# Swapping side chains on a minibinder for an ABC transporter ATPase

The target is an ABC transporter ATPase sequence from a Chitinophagaceae bacterium.

Target sequence: MKTENWKAELPQGFSTESRVWIYQANRQLNESETNQLKEKLDIFCDEWMSHGRPVKGWAKILFNQFIVFISDDTQDRLCGSAVDNSIRFIKEIENQFELSLLDRMMMAFLVNDHIKVYPVNKINQALENGLINEDTLYFNNTVTTKSSLENNWIMKLKESWLAKKINLPKMI

Starting binder: MSEEFQEKAKELAFLLAFQRSEVEIGEQARDLAQFLRQNPEYVDFVELIVDMIPDQPQKPAVKALLAEVRAAQ

All structures and binding effects described here were computed, not measured.

## 1. Arg20Met

The binder's loop residue Arg20 formed a salt bridge with the target's Asp84 and rested against its Ile87. With methionine there, predicted affinity fell sharply, and no reliable binding pose emerged. Methionine keeps a long, flexible chain but has no charge, so the salt bridge probably mattered. The starting design remained the baseline.

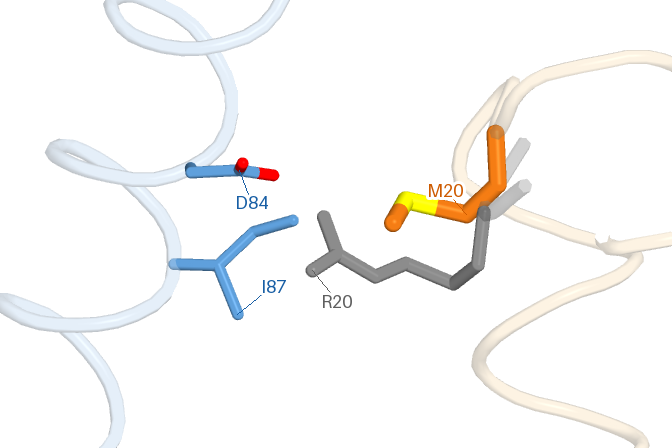
Arg20Met beside Asp84 and Ile87, with the old side chain in gray, the new one in orange and target residues in blue. Only one of the repeated predictions is pictured each time, with dashes for its possible hydrogen bonds; only those that persist from model to model count as bonds in the text.

## 2. Asp51Val

Asp51, in the binder's third helix, lay against the target's Trp161 and Lys165 and paired with the lysine's charge. The modelled interaction suffered with valine, and the binder's placement became uncertain. Valine cannot form that salt bridge and is also a mediocre helix former.

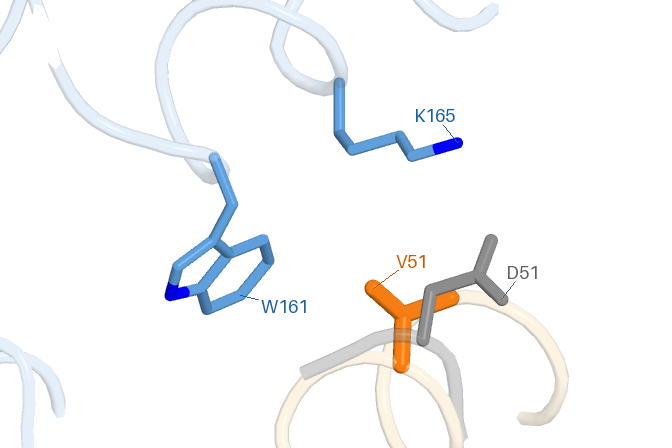
Asp51Val with the target's Trp161 and Lys165.

## 3. Ala9Glu

Ala9, in the binder's first helix, sat against the target's Met105. Glutamate brought a predicted loss of affinity and left no dependable pose. A larger, charged side chain likely fits poorly against the greasy methionine.

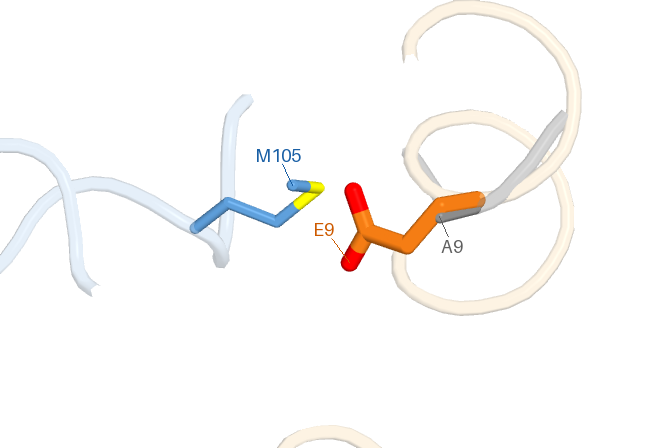
Ala9Glu, overlaid on the earlier design's pose, near the target's Met105.

## 4. Phe14Tyr + Asp55Glu

Phe14, also in the first helix, touched the target's Ile87 and Leu102, while the binder's loop residue Asp55 had no lasting contact. Together, the swaps gave an interface predicted to be better, and this variant became the baseline.

Tyr14 kept Leu102 and traded Ile87 for Lys91, Glu55 stayed uninvolved, and the binder's Met52 picked up the target's Met105. A hydroxyl-tipped ring may suit a spot between a leucine and a lysine, but neither swap was tried alone, so the credit cannot be assigned.

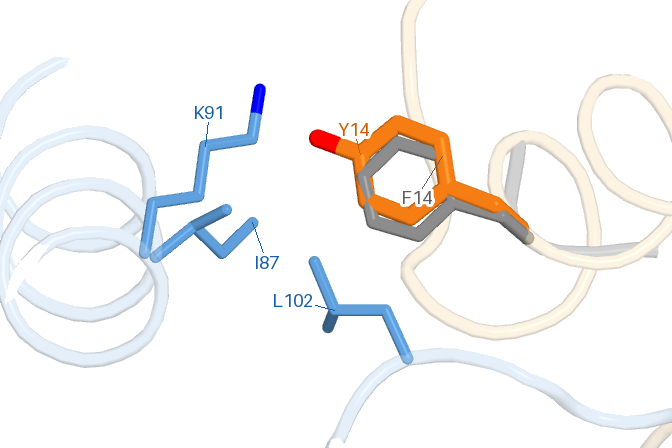
Phe14Tyr among the target's Ile87, Lys91 and Leu102.

## 5. Phe18Tyr + Glu41Asp

Phe18, in the first helix, nestled among the target's Tyr23, Ile87, Leu102 and Arg104. Glu41, in the third, had no regular partner on the target. Versus the baseline, this variant probably bound about equally well, and it was not kept.

Tyr18 held the same neighbors and added a hydrogen bond to Arg104, while Asp41 made no stable contact. Either the bond was worth little or the second swap offset it.

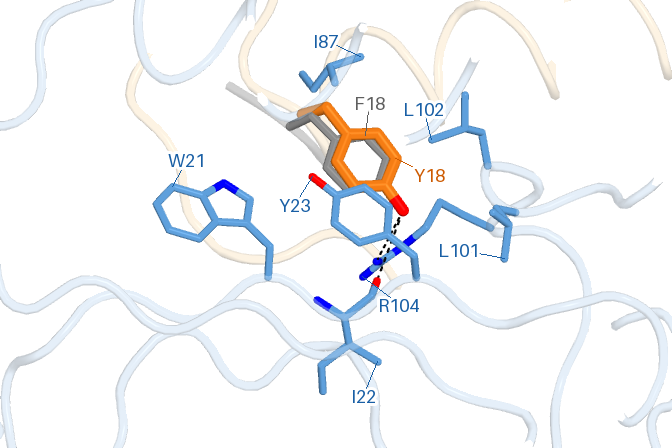
Phe18Tyr with target residues including Tyr23, Ile87, Leu102 and Arg104.

## 6. Tyr42Phe

Tyr42, in the binder's third helix, had no consistent contact with the target. The phenylalanine variant was predicted to be a far worse binder than the baseline, with no trustworthy pose. The contacts do not explain this, though the missing hydroxyl may have supported the binder's own fold.

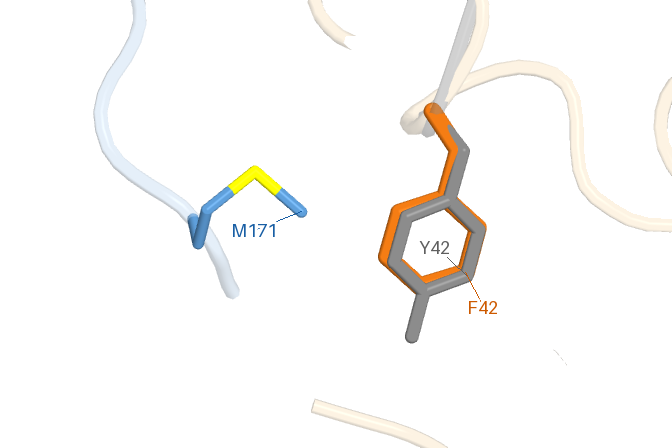
Tyr42Phe, overlaid on the earlier design's pose, with the target's Met171.

## 7. Asp51Ile

In the current baseline, Asp51 still touched the target's Trp161 and formed a salt bridge with its Lys165. Predicted affinity dropped steeply with isoleucine, and the complex could not be modelled with confidence. As with valine, a hydrophobic side chain apparently could not make up for the lost charge pair.

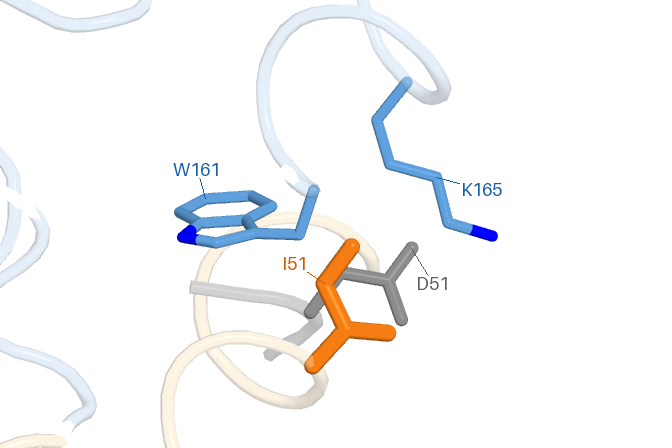
Asp51Ile with the target's Trp161 and Lys165.

## 8. Asp51Asn

This swap replaced the same aspartate, partner of the target's Trp161 and Lys165, with its neutral amide counterpart. The computed interaction suffered badly, again without a clear pose. Asparagine keeps nearly the same shape and can hydrogen bond, so the negative charge, absent from all three replacements, was the likeliest missing ingredient.

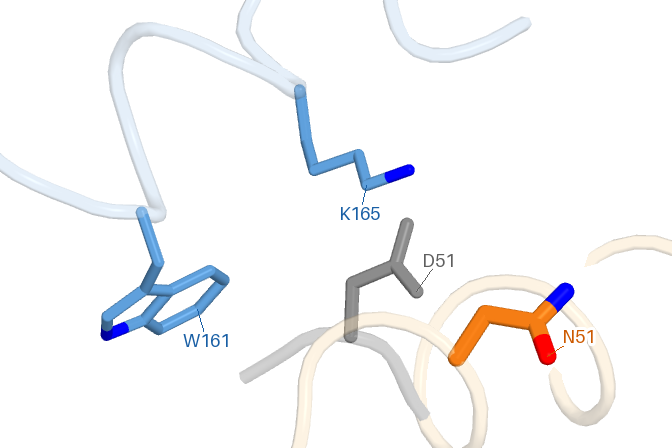
Asp51Asn with the target's Trp161 and Lys165.

## 9. Tyr14Trp

The binder's Tyr14 leaned on the target's Lys91 and Leu102. Tryptophan produced a large predicted loss of affinity, and the binding pose was unresolved. Phenylalanine and tyrosine had both been accommodated here, which suggests that the double ring was too bulky.

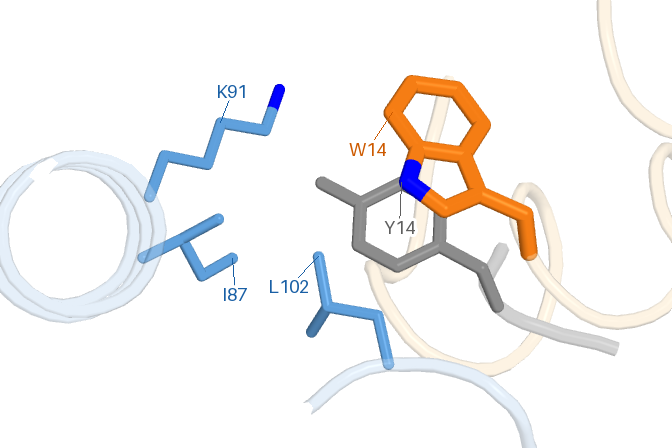
Tyr14Trp among the target's Ile87, Lys91 and Leu102.

## 10. Glu41Asp + Tyr42Phe

Neither of these third-helix neighbors had a persistent contact with the target. With both swapped, the modelled interface was worse than the baseline's and had no reliable pose. Tyr42Phe had already hurt on its own, making it the likelier cause, although the drop was smaller this time. The contacts offer no explanation.

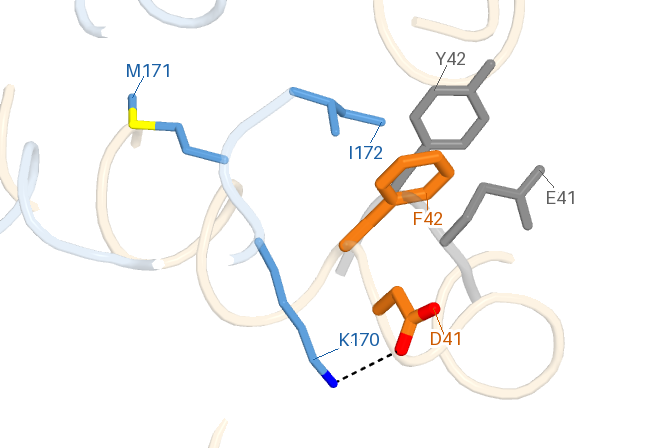
Glu41Asp + Tyr42Phe with the target's Lys170, Met171 and Ile172.

## 11. Gln19Arg + Ile53Ala

Both positions lie in binder loops: Gln19 only grazed the target's Arg19, and Ile53 rested on its Arg104. Against the baseline, this variant was probably a much weaker binder, and its placement was uncertain. One swap put a positive charge near another, and the other removed most of a contacting side chain. Either could have been responsible.

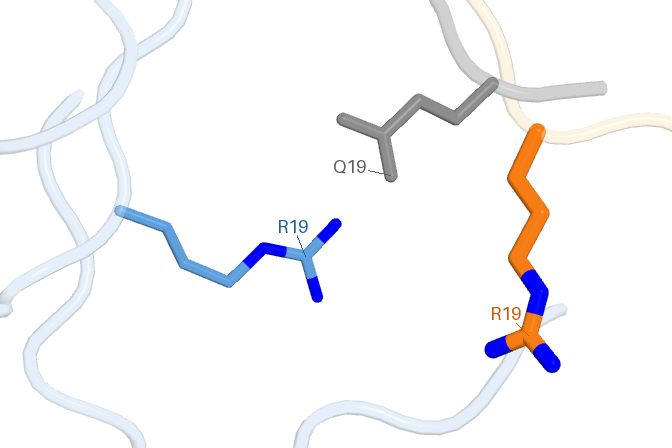
Gln19Arg, overlaid on the earlier design's pose, near the target's Arg19.

## 12. Met1Arg + Ala17Asp

Met1, at the binder's tip, touched the target's Asn121, and Ala17, in the first helix, sat against its Arg104. This variant was expected to bind the target far less well than the baseline, and it gave no convincing pose. Aspartate beside arginine looks attractive, but it may have crowded a tight spot or weakened the helix. The effect of Met1Arg could not be separated out.

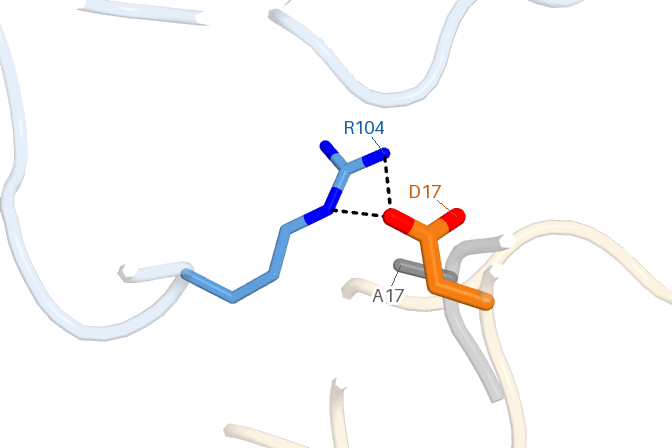
Ala17Asp next to the target's Arg104.

## 13. Phe18Tyr

Here the binder's Phe18, surrounded by the target's Tyr23, Ile87, Leu102 and Arg104, was changed alone. Predicted affinity went up, and the variant became the baseline.

Tyr18 kept the first three contacts and hydrogen bonded to Arg104. The hydroxyl seems to add a polar link while the ring continues to fill a hydrophobic patch. In variant 5, Glu41Asp may have masked this benefit.

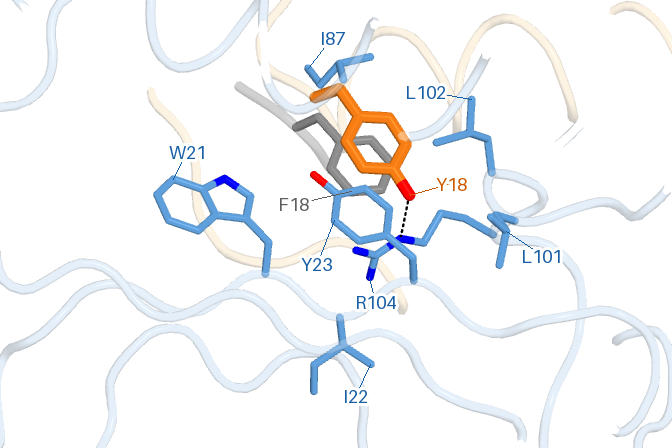
Phe18Tyr on its own, with target residues including Tyr23, Ile87, Leu102 and Arg104.

## 14. Phe5Leu

Phe5, early in the binder's first helix, made no sustained contact with the target. The modelled interaction benefited greatly from leucine, and the swap was carried forward.

Leu5 did not engage the target either, but other contacts shifted. The binder's Phe45 gained packing against the target's Met105 and Val120, while its Lys10, Tyr14 and Pro54 lost packing against Asp103, Lys91 and Thr144, respectively. The smaller side chain may have let the helices settle differently, an indirect effect at best.

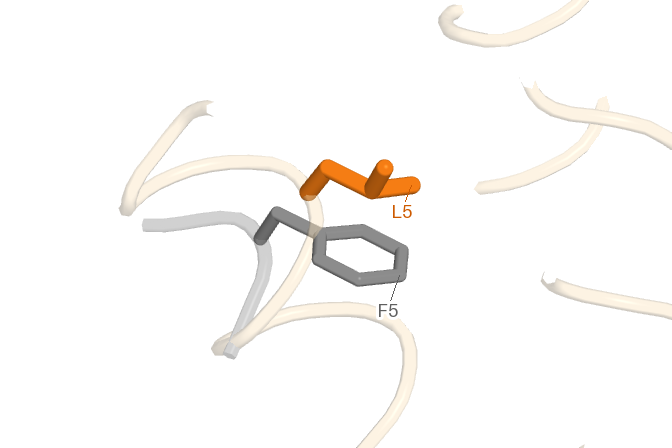
Phe5Leu, with no target residue close enough to be drawn.

## 15. Ile53Gln

Ile53, in the loop after the binder's third helix, lay against the target's Arg104. Glutamine delivered a predicted gain in affinity and joined the baseline.

Gln53 hydrogen bonded to both the backbone and the side chain of Arg104, which plausibly suits this polar residue better than a hydrophobic contact does. The binder's Glu47 also gained a salt bridge with the target's Lys165, though its Lys63 moved close to that same positive charge. Meanwhile, its Tyr14 and Tyr18 lost hydrogen bonds to Lys91 and Arg104, and its Arg20 lost touch with Gly80.

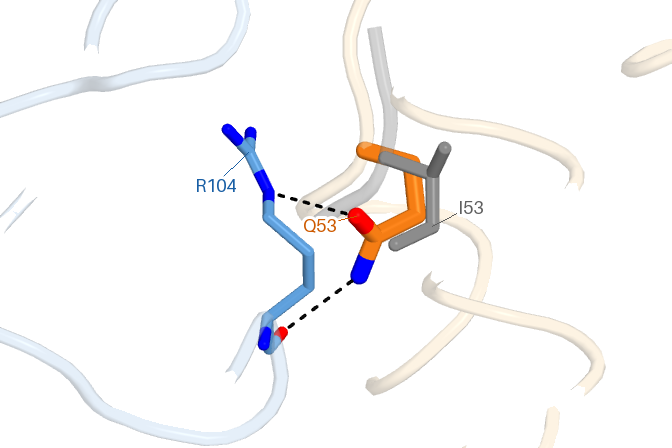
Ile53Gln beside the target's Arg104.

## 16. Lys10His

Lys10, in the first helix, rested on the target's Met105. With histidine, the predicted interface was about as good as the baseline's, so lysine stayed. His10 made the same contact, suggesting that either side chain can cover this part of the methionine.

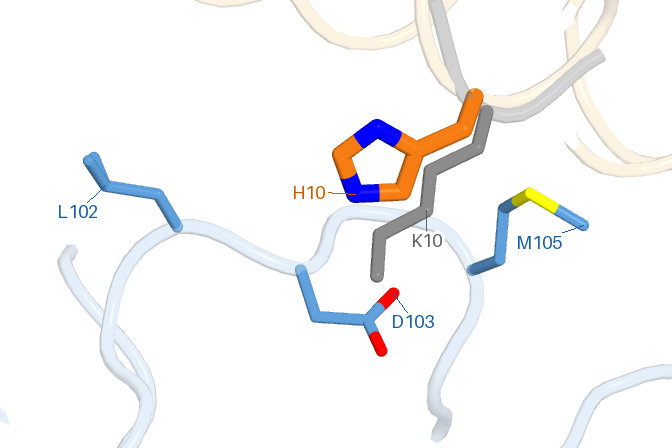
Lys10His with the target's Leu102, Asp103 and Met105.

## 17. Lys63Glu

Lys63, in the binder's fourth helix, sat near the like-charged Lys165 of the target. Compared with the baseline, the glutamate variant was probably an equally good binder, and it was not adopted.

The repulsive pairing disappeared, but Glu63 found no steady partner. Among other shifts, the binder's Glu47 lost its salt bridge to Lys165, while its Tyr18 gained hydrogen bonds to the target's Arg104 and the backbone of Ile22. These changes may have cancelled out.

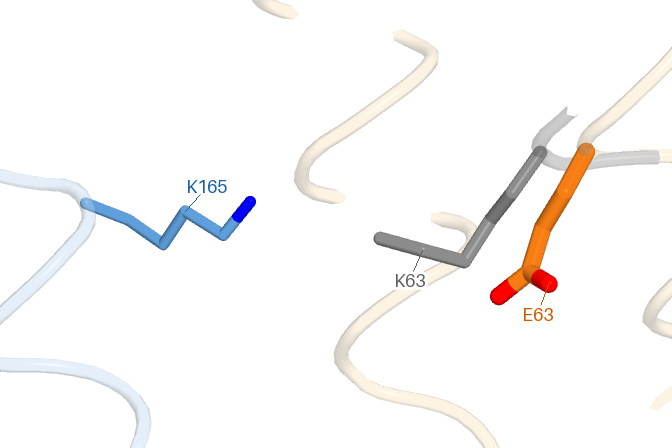
Lys63Glu near the target's Lys165.

## What this target wants

The best design was variant 15, carrying Phe5Leu + Phe14Tyr + Phe18Tyr + Ile53Gln + Asp55Glu. It was predicted to bind far better than the starting design, with a confidently modelled interface.

Final binder: MSEELQEKAKELAYLLAYQRSEVEIGEQARDLAQFLRQNPEYVDFVELIVDMQPEQPQKPAVKALLAEVRAAQ

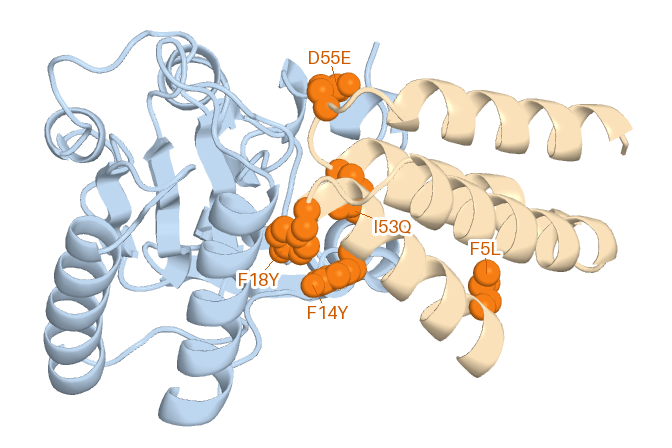
The final complex, with the target in pale blue, the binder in pale orange and the changed side chains as orange spheres.

The predictions favor hydrophobic packing from two binder helices. In the first, Ala9 and Lys10 cover the target's Met105, while tyrosines at 14 and 18 meet its Leu102, with Tyr18 also reaching Tyr23 and Ile87. In the third, Phe45, Leu48, Ile49 and Met52 spread over the target's Met105, Met107, Val120 and Trp161, although these four were never swapped.

Around that core, the models favor specific polar partners: arginine at binder position 20 for the target's Asp84, aspartate at 51 for its Lys165, and glutamine at 53 for its Arg104. Away from direct contact, they prefer leucine at 5 and tyrosine at 42, while positions 10 and 63 each tolerated a swap.

The predictions argue against removing the charge at 20 or 51, placing glutamate at 9, or enlarging 14 to tryptophan. Gln19Arg + Ile53Ala and Met1Arg + Ala17Asp are also disfavored, but only as pairs, since none of those swaps was tried alone.